The target is a DUF4304 domain-containing protein from Clostridia.

Target sequence: MTKRNLKLIFEEIAFEYGFKKHRYMYIKEYDKFLFKISLQNILESNEYRFNCYFLIKAMNTKISLDSFLTADITGHEKFITDNGELEIIKLQDYTEEELSKIIRNSIDKLMQIIETGGITGYLKAKPEMISTIPMRSKEYLEREKVIERQIS

Starting minibinder sequence: GLRKARRLLKRFFREAIAVSSPDLLTQALDELMDEINSAIEDLADEGSDDAKEAIAFLESEKAKIPRDPIAFLAILQAYLAEDGNQPDD

All structures and binding effects described here come from computation, not measurement.

## Candidate 1

Two binder edits come together: Glu15 to His and Glu31 to Arg. Glu15 forms a salt bridge with target Arg23 and rests against target Phe68, while Glu31 lies against target Tyr24.

Relative to the parent sequence, meaning the best design so far, the pair makes the predicted interaction much weaker. No reliable bound structure emerges. Losing the salt bridge and adding positive charge could both hurt, but their effects cannot be separated here.

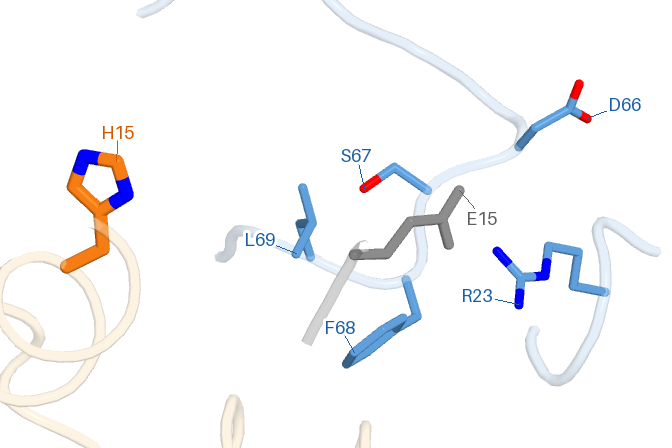
Glu15 to His, overlaid on the parent's pose near target Arg23 and Phe68, with the old side chain gray, the new one orange and target residues blue. Only one of the repeated predictions is pictured each time, with dashes for its possible hydrogen bonds; the description keeps to bonds found in a majority of the models.

## Candidate 2

The edit is Asp23 to Thr in binder helix 2, where the aspartate only grazes target His76.

This likely makes the binder neither tighter nor looser, so the parent sequence stays. Threonine grazes His76 too. Binder Leu24 loses its packing against target Tyr53 and Ala71, apparently at little cost.

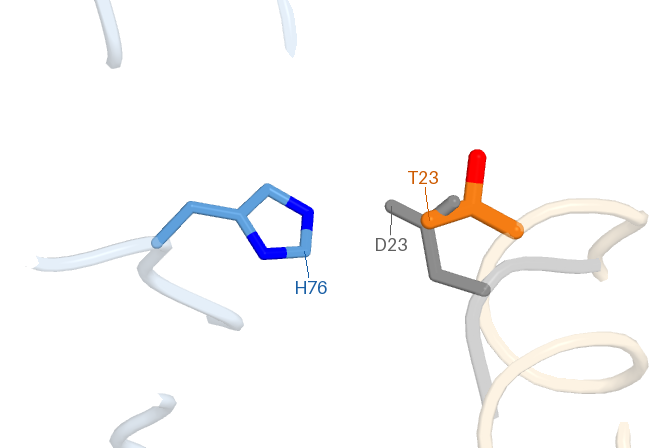
Asp23 to Thr beside target His76.

## Candidate 3

Glu41 to Asp shortens a binder side chain that just reaches target Arg4.

If this edit goes ahead, the parent sequence is expected to be roughly matched, and it is not adopted. Asp41 has no stable target contact, suggesting that the original touch adds little. Elsewhere, binder Arg11 gains a salt bridge with target Asp66.

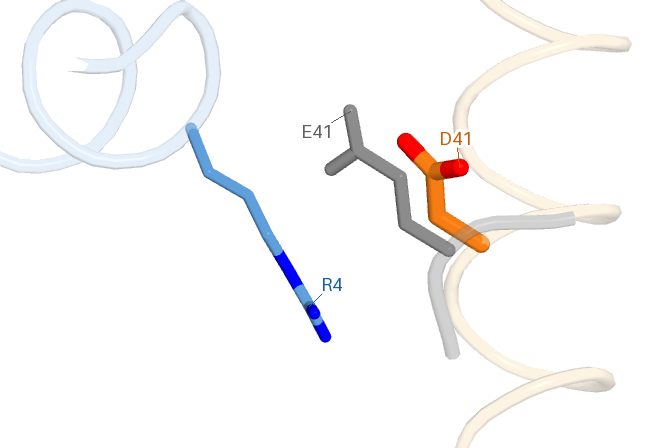
Glu41 to Asp near target Arg4.

## Candidate 4

This candidate combines Asp23 to Lys with Glu35 to Gln. In the parent sequence, Asp23 brushes target His76 and Glu35 leans on target Tyr24.

Together the edits make the modelled interaction far weaker, and both are dropped. The binder cannot be placed with confidence, so contacts do not explain the loss, and neither edit can be blamed alone.

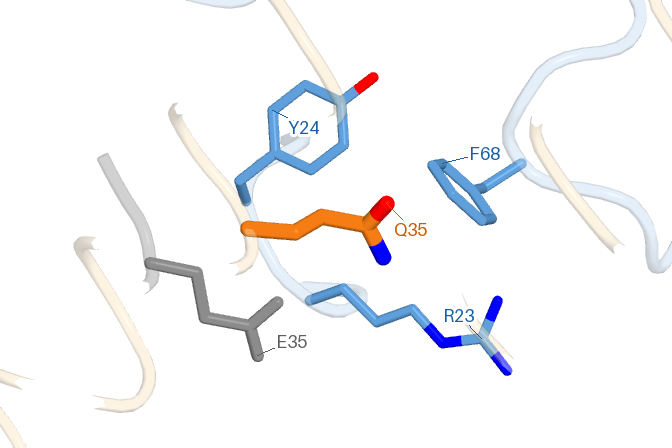
Glu35 to Gln near target Arg23, Tyr24 and Phe68.

## Candidate 5

The edit is Gln27 to Ala. This helix 2 glutamine hydrogen-bonds to Ser38 and Tyr53 and lies against Gln40, all on the target's strands.

Predicted binding is about as tight as before, and the parent sequence stays. Alanine only skims target Gln40, Asn51 and Tyr53. The lost hydrogen bonds may bring little net benefit, since polar groups must give up bonds to water to form them.

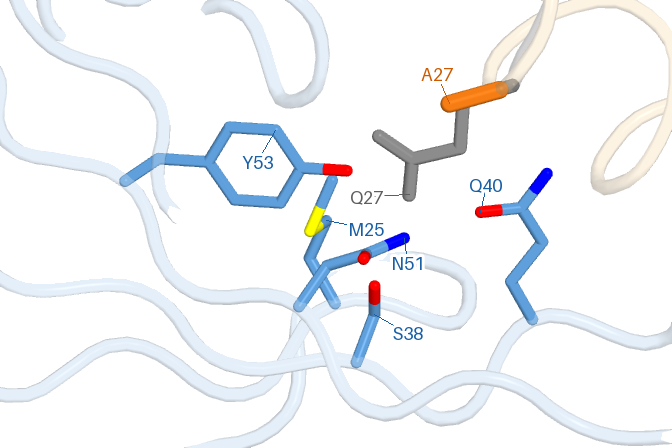
Gln27 to Ala opposite target Ser38, Gln40, Asn51 and Tyr53.

## Candidate 6

Phe12 to Leu changes a residue in binder helix 1 that sits against target Phe68.

With this edit, the parent sequence is predicted to remain the better binder. The variant has no dependable bound arrangement, which leaves the reason open. One substitution is too little to establish what a position needs.

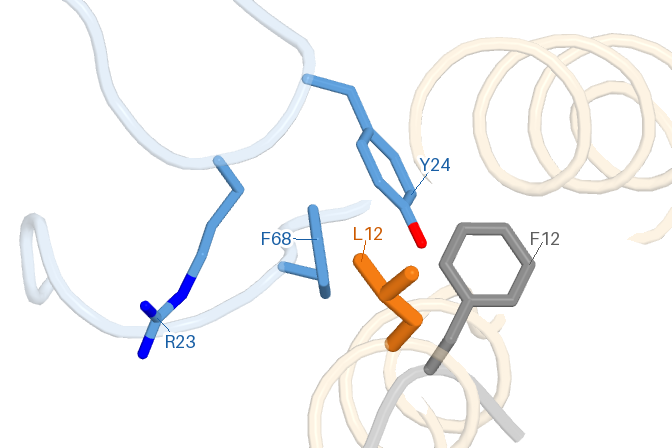
Phe12 to Leu near target Arg23, Tyr24 and Phe68.

## Candidate 7

Phe12 to Tyr adds a hydroxyl to the same binder ring that meets target Phe68.

The computed interaction is neither stronger nor weaker, so Phe12 stays. Tyr12 settles against target Tyr24 instead, while binder Glu35 loses its contact there. The gains and losses may roughly cancel.

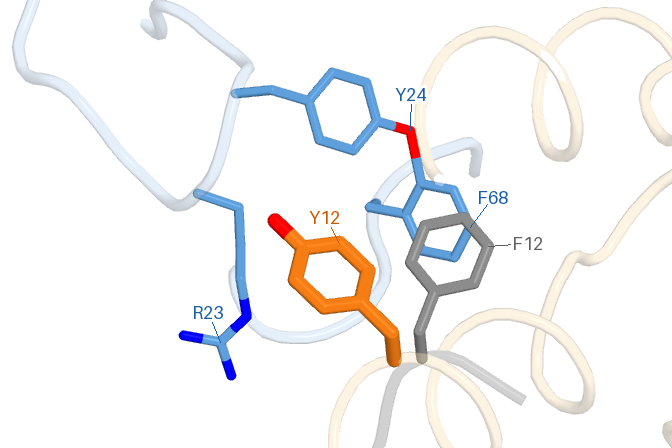
Phe12 to Tyr near target Arg23, Tyr24 and Phe68.

## Candidate 8

The edits are Asp34 to Trp and Asn37 to Tyr, both in binder helix 2. Asp34 forms a salt bridge with target Lys7, and Asn37 hydrogen-bonds to target Glu44.

The pair likely makes the binder looser and is set aside. No trustworthy complex is predicted. Bulky rings may be poor replacements for short polar groups facing charged partners, though either edit could be responsible.

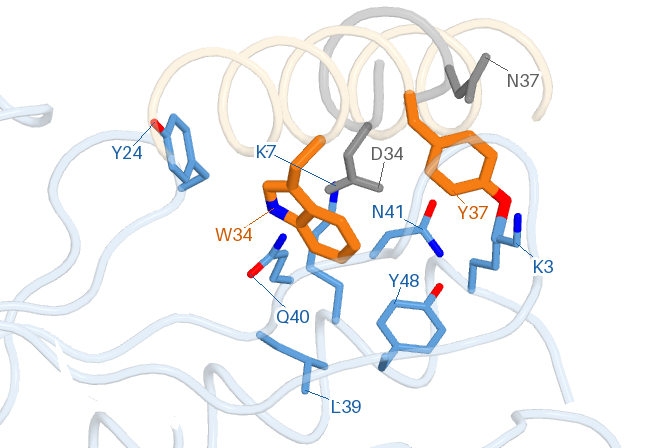
Asp34 to Trp and Asn37 to Tyr, with target residues including Lys7, Tyr24 and Asn41.

## Candidate 9

Glu31 to Lys reverses the charge of a binder residue lying against target Tyr24.

If this edit is made, the parent sequence is expected to be the better binder by far, so it stays. The variant's placement is uncertain. As a lone edit, however, it suggests that position 31 tolerates a long, positive side chain poorly, which may also bear on candidate 1.

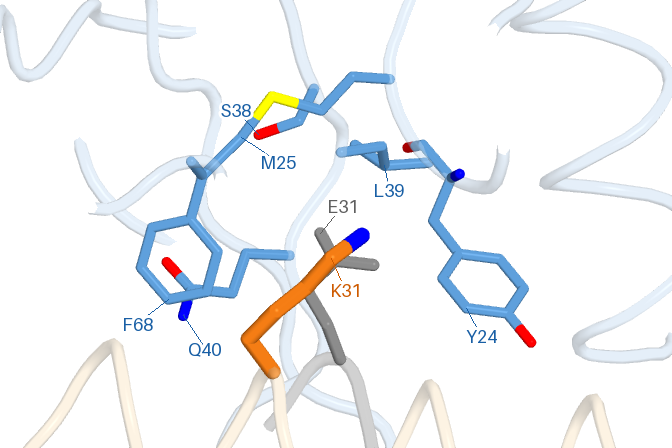
Glu31 to Lys among target Tyr24, Ser38, Leu39, Gln40 and Phe68.

## Candidate 10

The edit is Met33 to Leu in binder helix 2, where methionine rests against Glu44 in a target loop.

Relative to the parent sequence, this makes the predicted interaction stronger, and it is carried forward. Leu33 touches both Leu43 and Glu44 of the target, and binder Leu29 now meets Leu43 too. Better hydrophobic cover of Leu43 probably outweighs binder Leu24's lost contacts with target Tyr53 and Ala71.

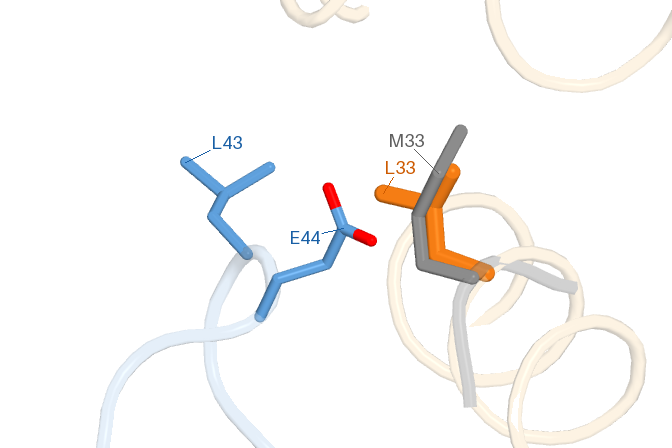
Met33 to Leu beside target Leu43 and Glu44.

## Candidate 11

Glu31 to Gln removes a charge while keeping a similar shape. In the new parent sequence, Glu31 contacts target Tyr24 and Phe68.

The edit likely makes the binder tighter, and it joins Leu33 in the parent sequence. Glutamine touches the same rings, so the benefit may be that a neutral amide costs less to shield from water than a carboxylate. Meanwhile, binder Glu41 gains a salt bridge with target Arg4, and binder Glu35 loses one with target Arg23.

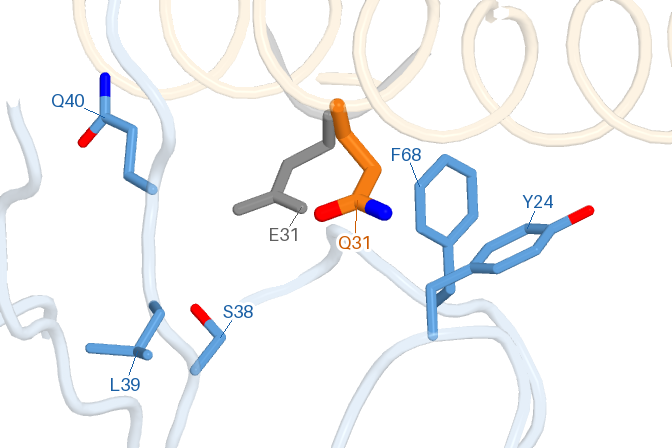
Glu31 to Gln near target Tyr24, Gln40 and Phe68.

## Candidate 12

Phe12 to Asn comes with Leu32 to Thr. Binder Phe12 now lies against target Tyr24 and Phe68, while Leu32 makes no consistent target contact.

With these edits, the parent sequence is predicted to be outperformed, and both are kept. Asn12 merely brushes target Arg23, and Thr32 still lacks a steady partner. Elsewhere, binder Asp23 settles against target His76, and binder Glu35 regains its salt bridge with target Arg23. The benefit may be indirect and cannot be assigned to either edit, but an aromatic ring at position 12 is evidently dispensable here.

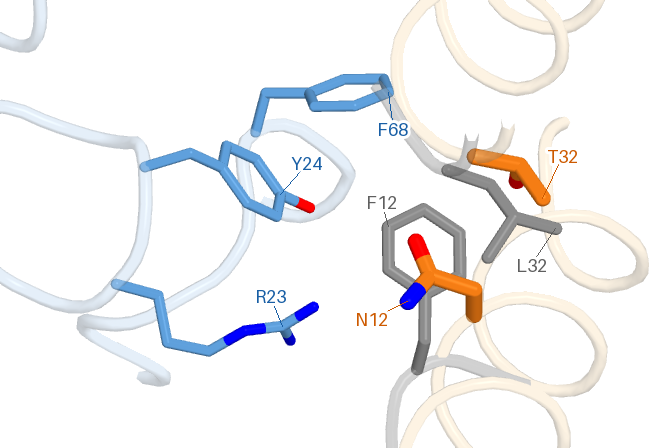
Phe12 to Asn and Leu32 to Thr, with target Arg23, Tyr24 and Phe68.

## Candidate 13

Ala28 to Ile enlarges a binder helix 2 residue that sits against target Phe68.

The edit makes the modelled interaction weaker and is not kept. Ile28 contacts target Leu69 instead. Binder Asn12 gains a hydrogen bond to target Arg23, while binder Asp23 loses its packing against target His76. The branched side chain may fit poorly beside Phe68 and nudge the helix.

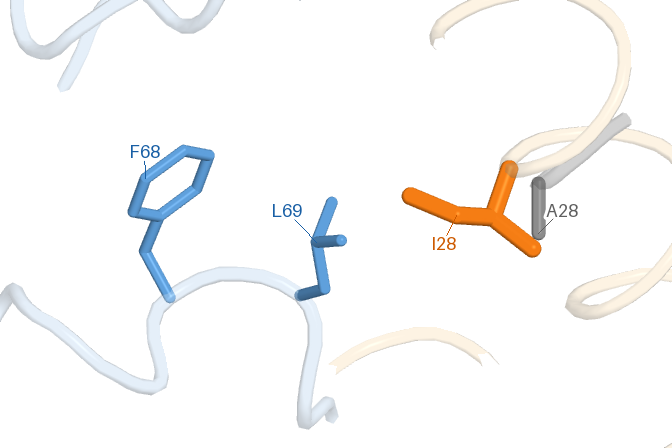
Ala28 to Ile beside target Phe68 and Leu69.

## Candidate 14

The edits are Gln31 to Phe and Leu76 to Ser. Binder Gln31 touches target Tyr24 and Phe68, whereas Leu76, in helix 4, has no lasting target contact.

The pair likely gives a tighter binder and enters the parent sequence. Phe31 nestles among target Tyr24, Ser38, Leu39, Gln40 and Leu69, and binder Glu15 picks up target Ser67. Ser76 stays off the interface. A neutral ring filling this space is the more plausible cause, although no candidate isolates it.

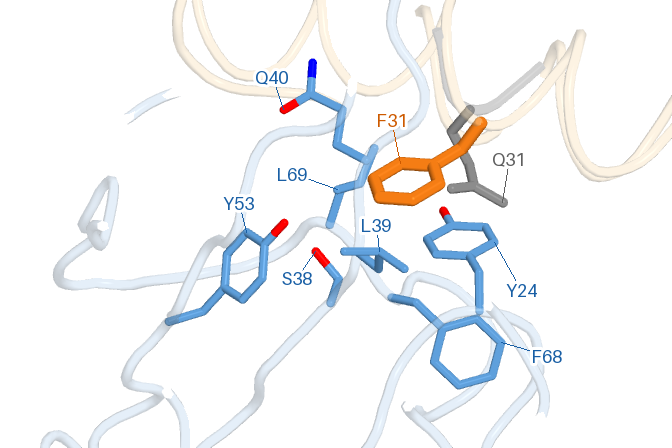
Gln31 to Phe among target Tyr24, Ser38, Leu39, Gln40 and Leu69.

## Candidate 15

Asp30 to Tyr is paired with Phe31 to Asp. Binder Asp30 lies along target Gln40, Asn41 and Ile42, hydrogen-bonding to Gln40 and the backbone of target Leu43. Phe31 occupies the site beside target Tyr24.

If these edits go ahead, the parent sequence is expected to be much the better binder, so neither is kept. Tyr30 touches target Gln40, Ile42 and Leu43 without the hydrogen bonds. Asp31 hydrogen-bonds to Tyr24 but loses the ring's other partners. Hydrogen bonds from binder Glu15 to target Tyr24 and binder Gln27 to target Asn51 also disappear. Lost polar anchoring and a charge at position 31 may both contribute.

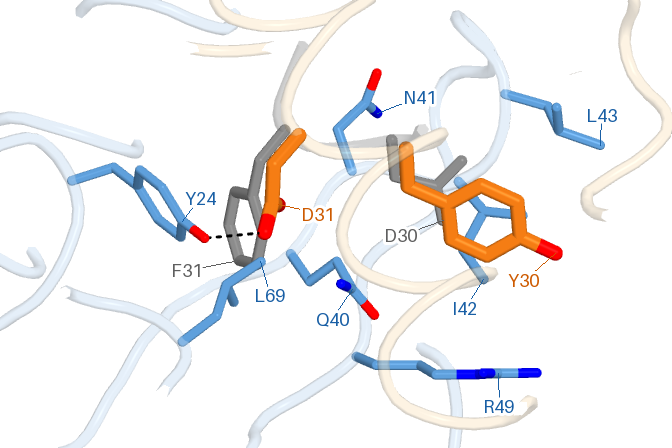
Asp30 to Tyr and Phe31 to Asp near target Tyr24, Gln40, Ile42 and Leu43.

## The resulting design

Candidate 14 is the best overall and is predicted to bind far better than the start. It carries Phe12 to Asn, Glu31 to Phe, Leu32 to Thr, Met33 to Leu and Leu76 to Ser.

Final sequence: GLRKARRLLKRNFREAIAVSSPDLLTQALDFTLDEINSAIEDLADEGSDDAKEAIAFLESEKAKIPRDPIAFLAISQAYLAEDGNQPDD

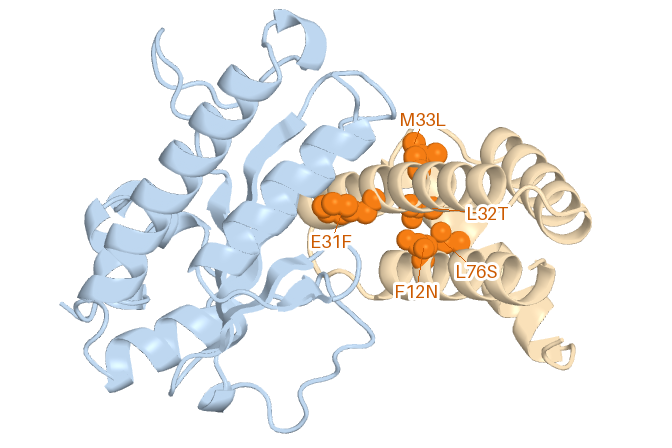
The final complex, with the target pale blue, the binder pale orange and side chains that differ from the start as orange spheres.

## What the target wants

The predictions favor an interface carried mainly by binder helix 2. They prefer an uncharged residue at position 31, with phenylalanine beside target Tyr24 in the best design, leucine at 33 against target Leu43, and a small alanine at 28.

Around these, the favored design keeps complementary polar groups. Binder Asp30 hydrogen-bonds to target Gln40 and the Leu43 backbone. The binder's acids meet the target's basic residues: Glu15 and Glu35 with Arg23, Asp34 with Lys7, and Asp42 and Asp45 with Arg4. Binder Asn37, Lys62 and Arg67 engage target Glu44. None of these binder residues is edited alone, so their individual worth is uncertain.

The predictions argue against charge at binder position 31, isoleucine at 28 and leucine at 12. More tentatively, because the evidence comes from paired edits, they also disfavor large aromatics in place of the short polar side chains at 30, 34 and 37.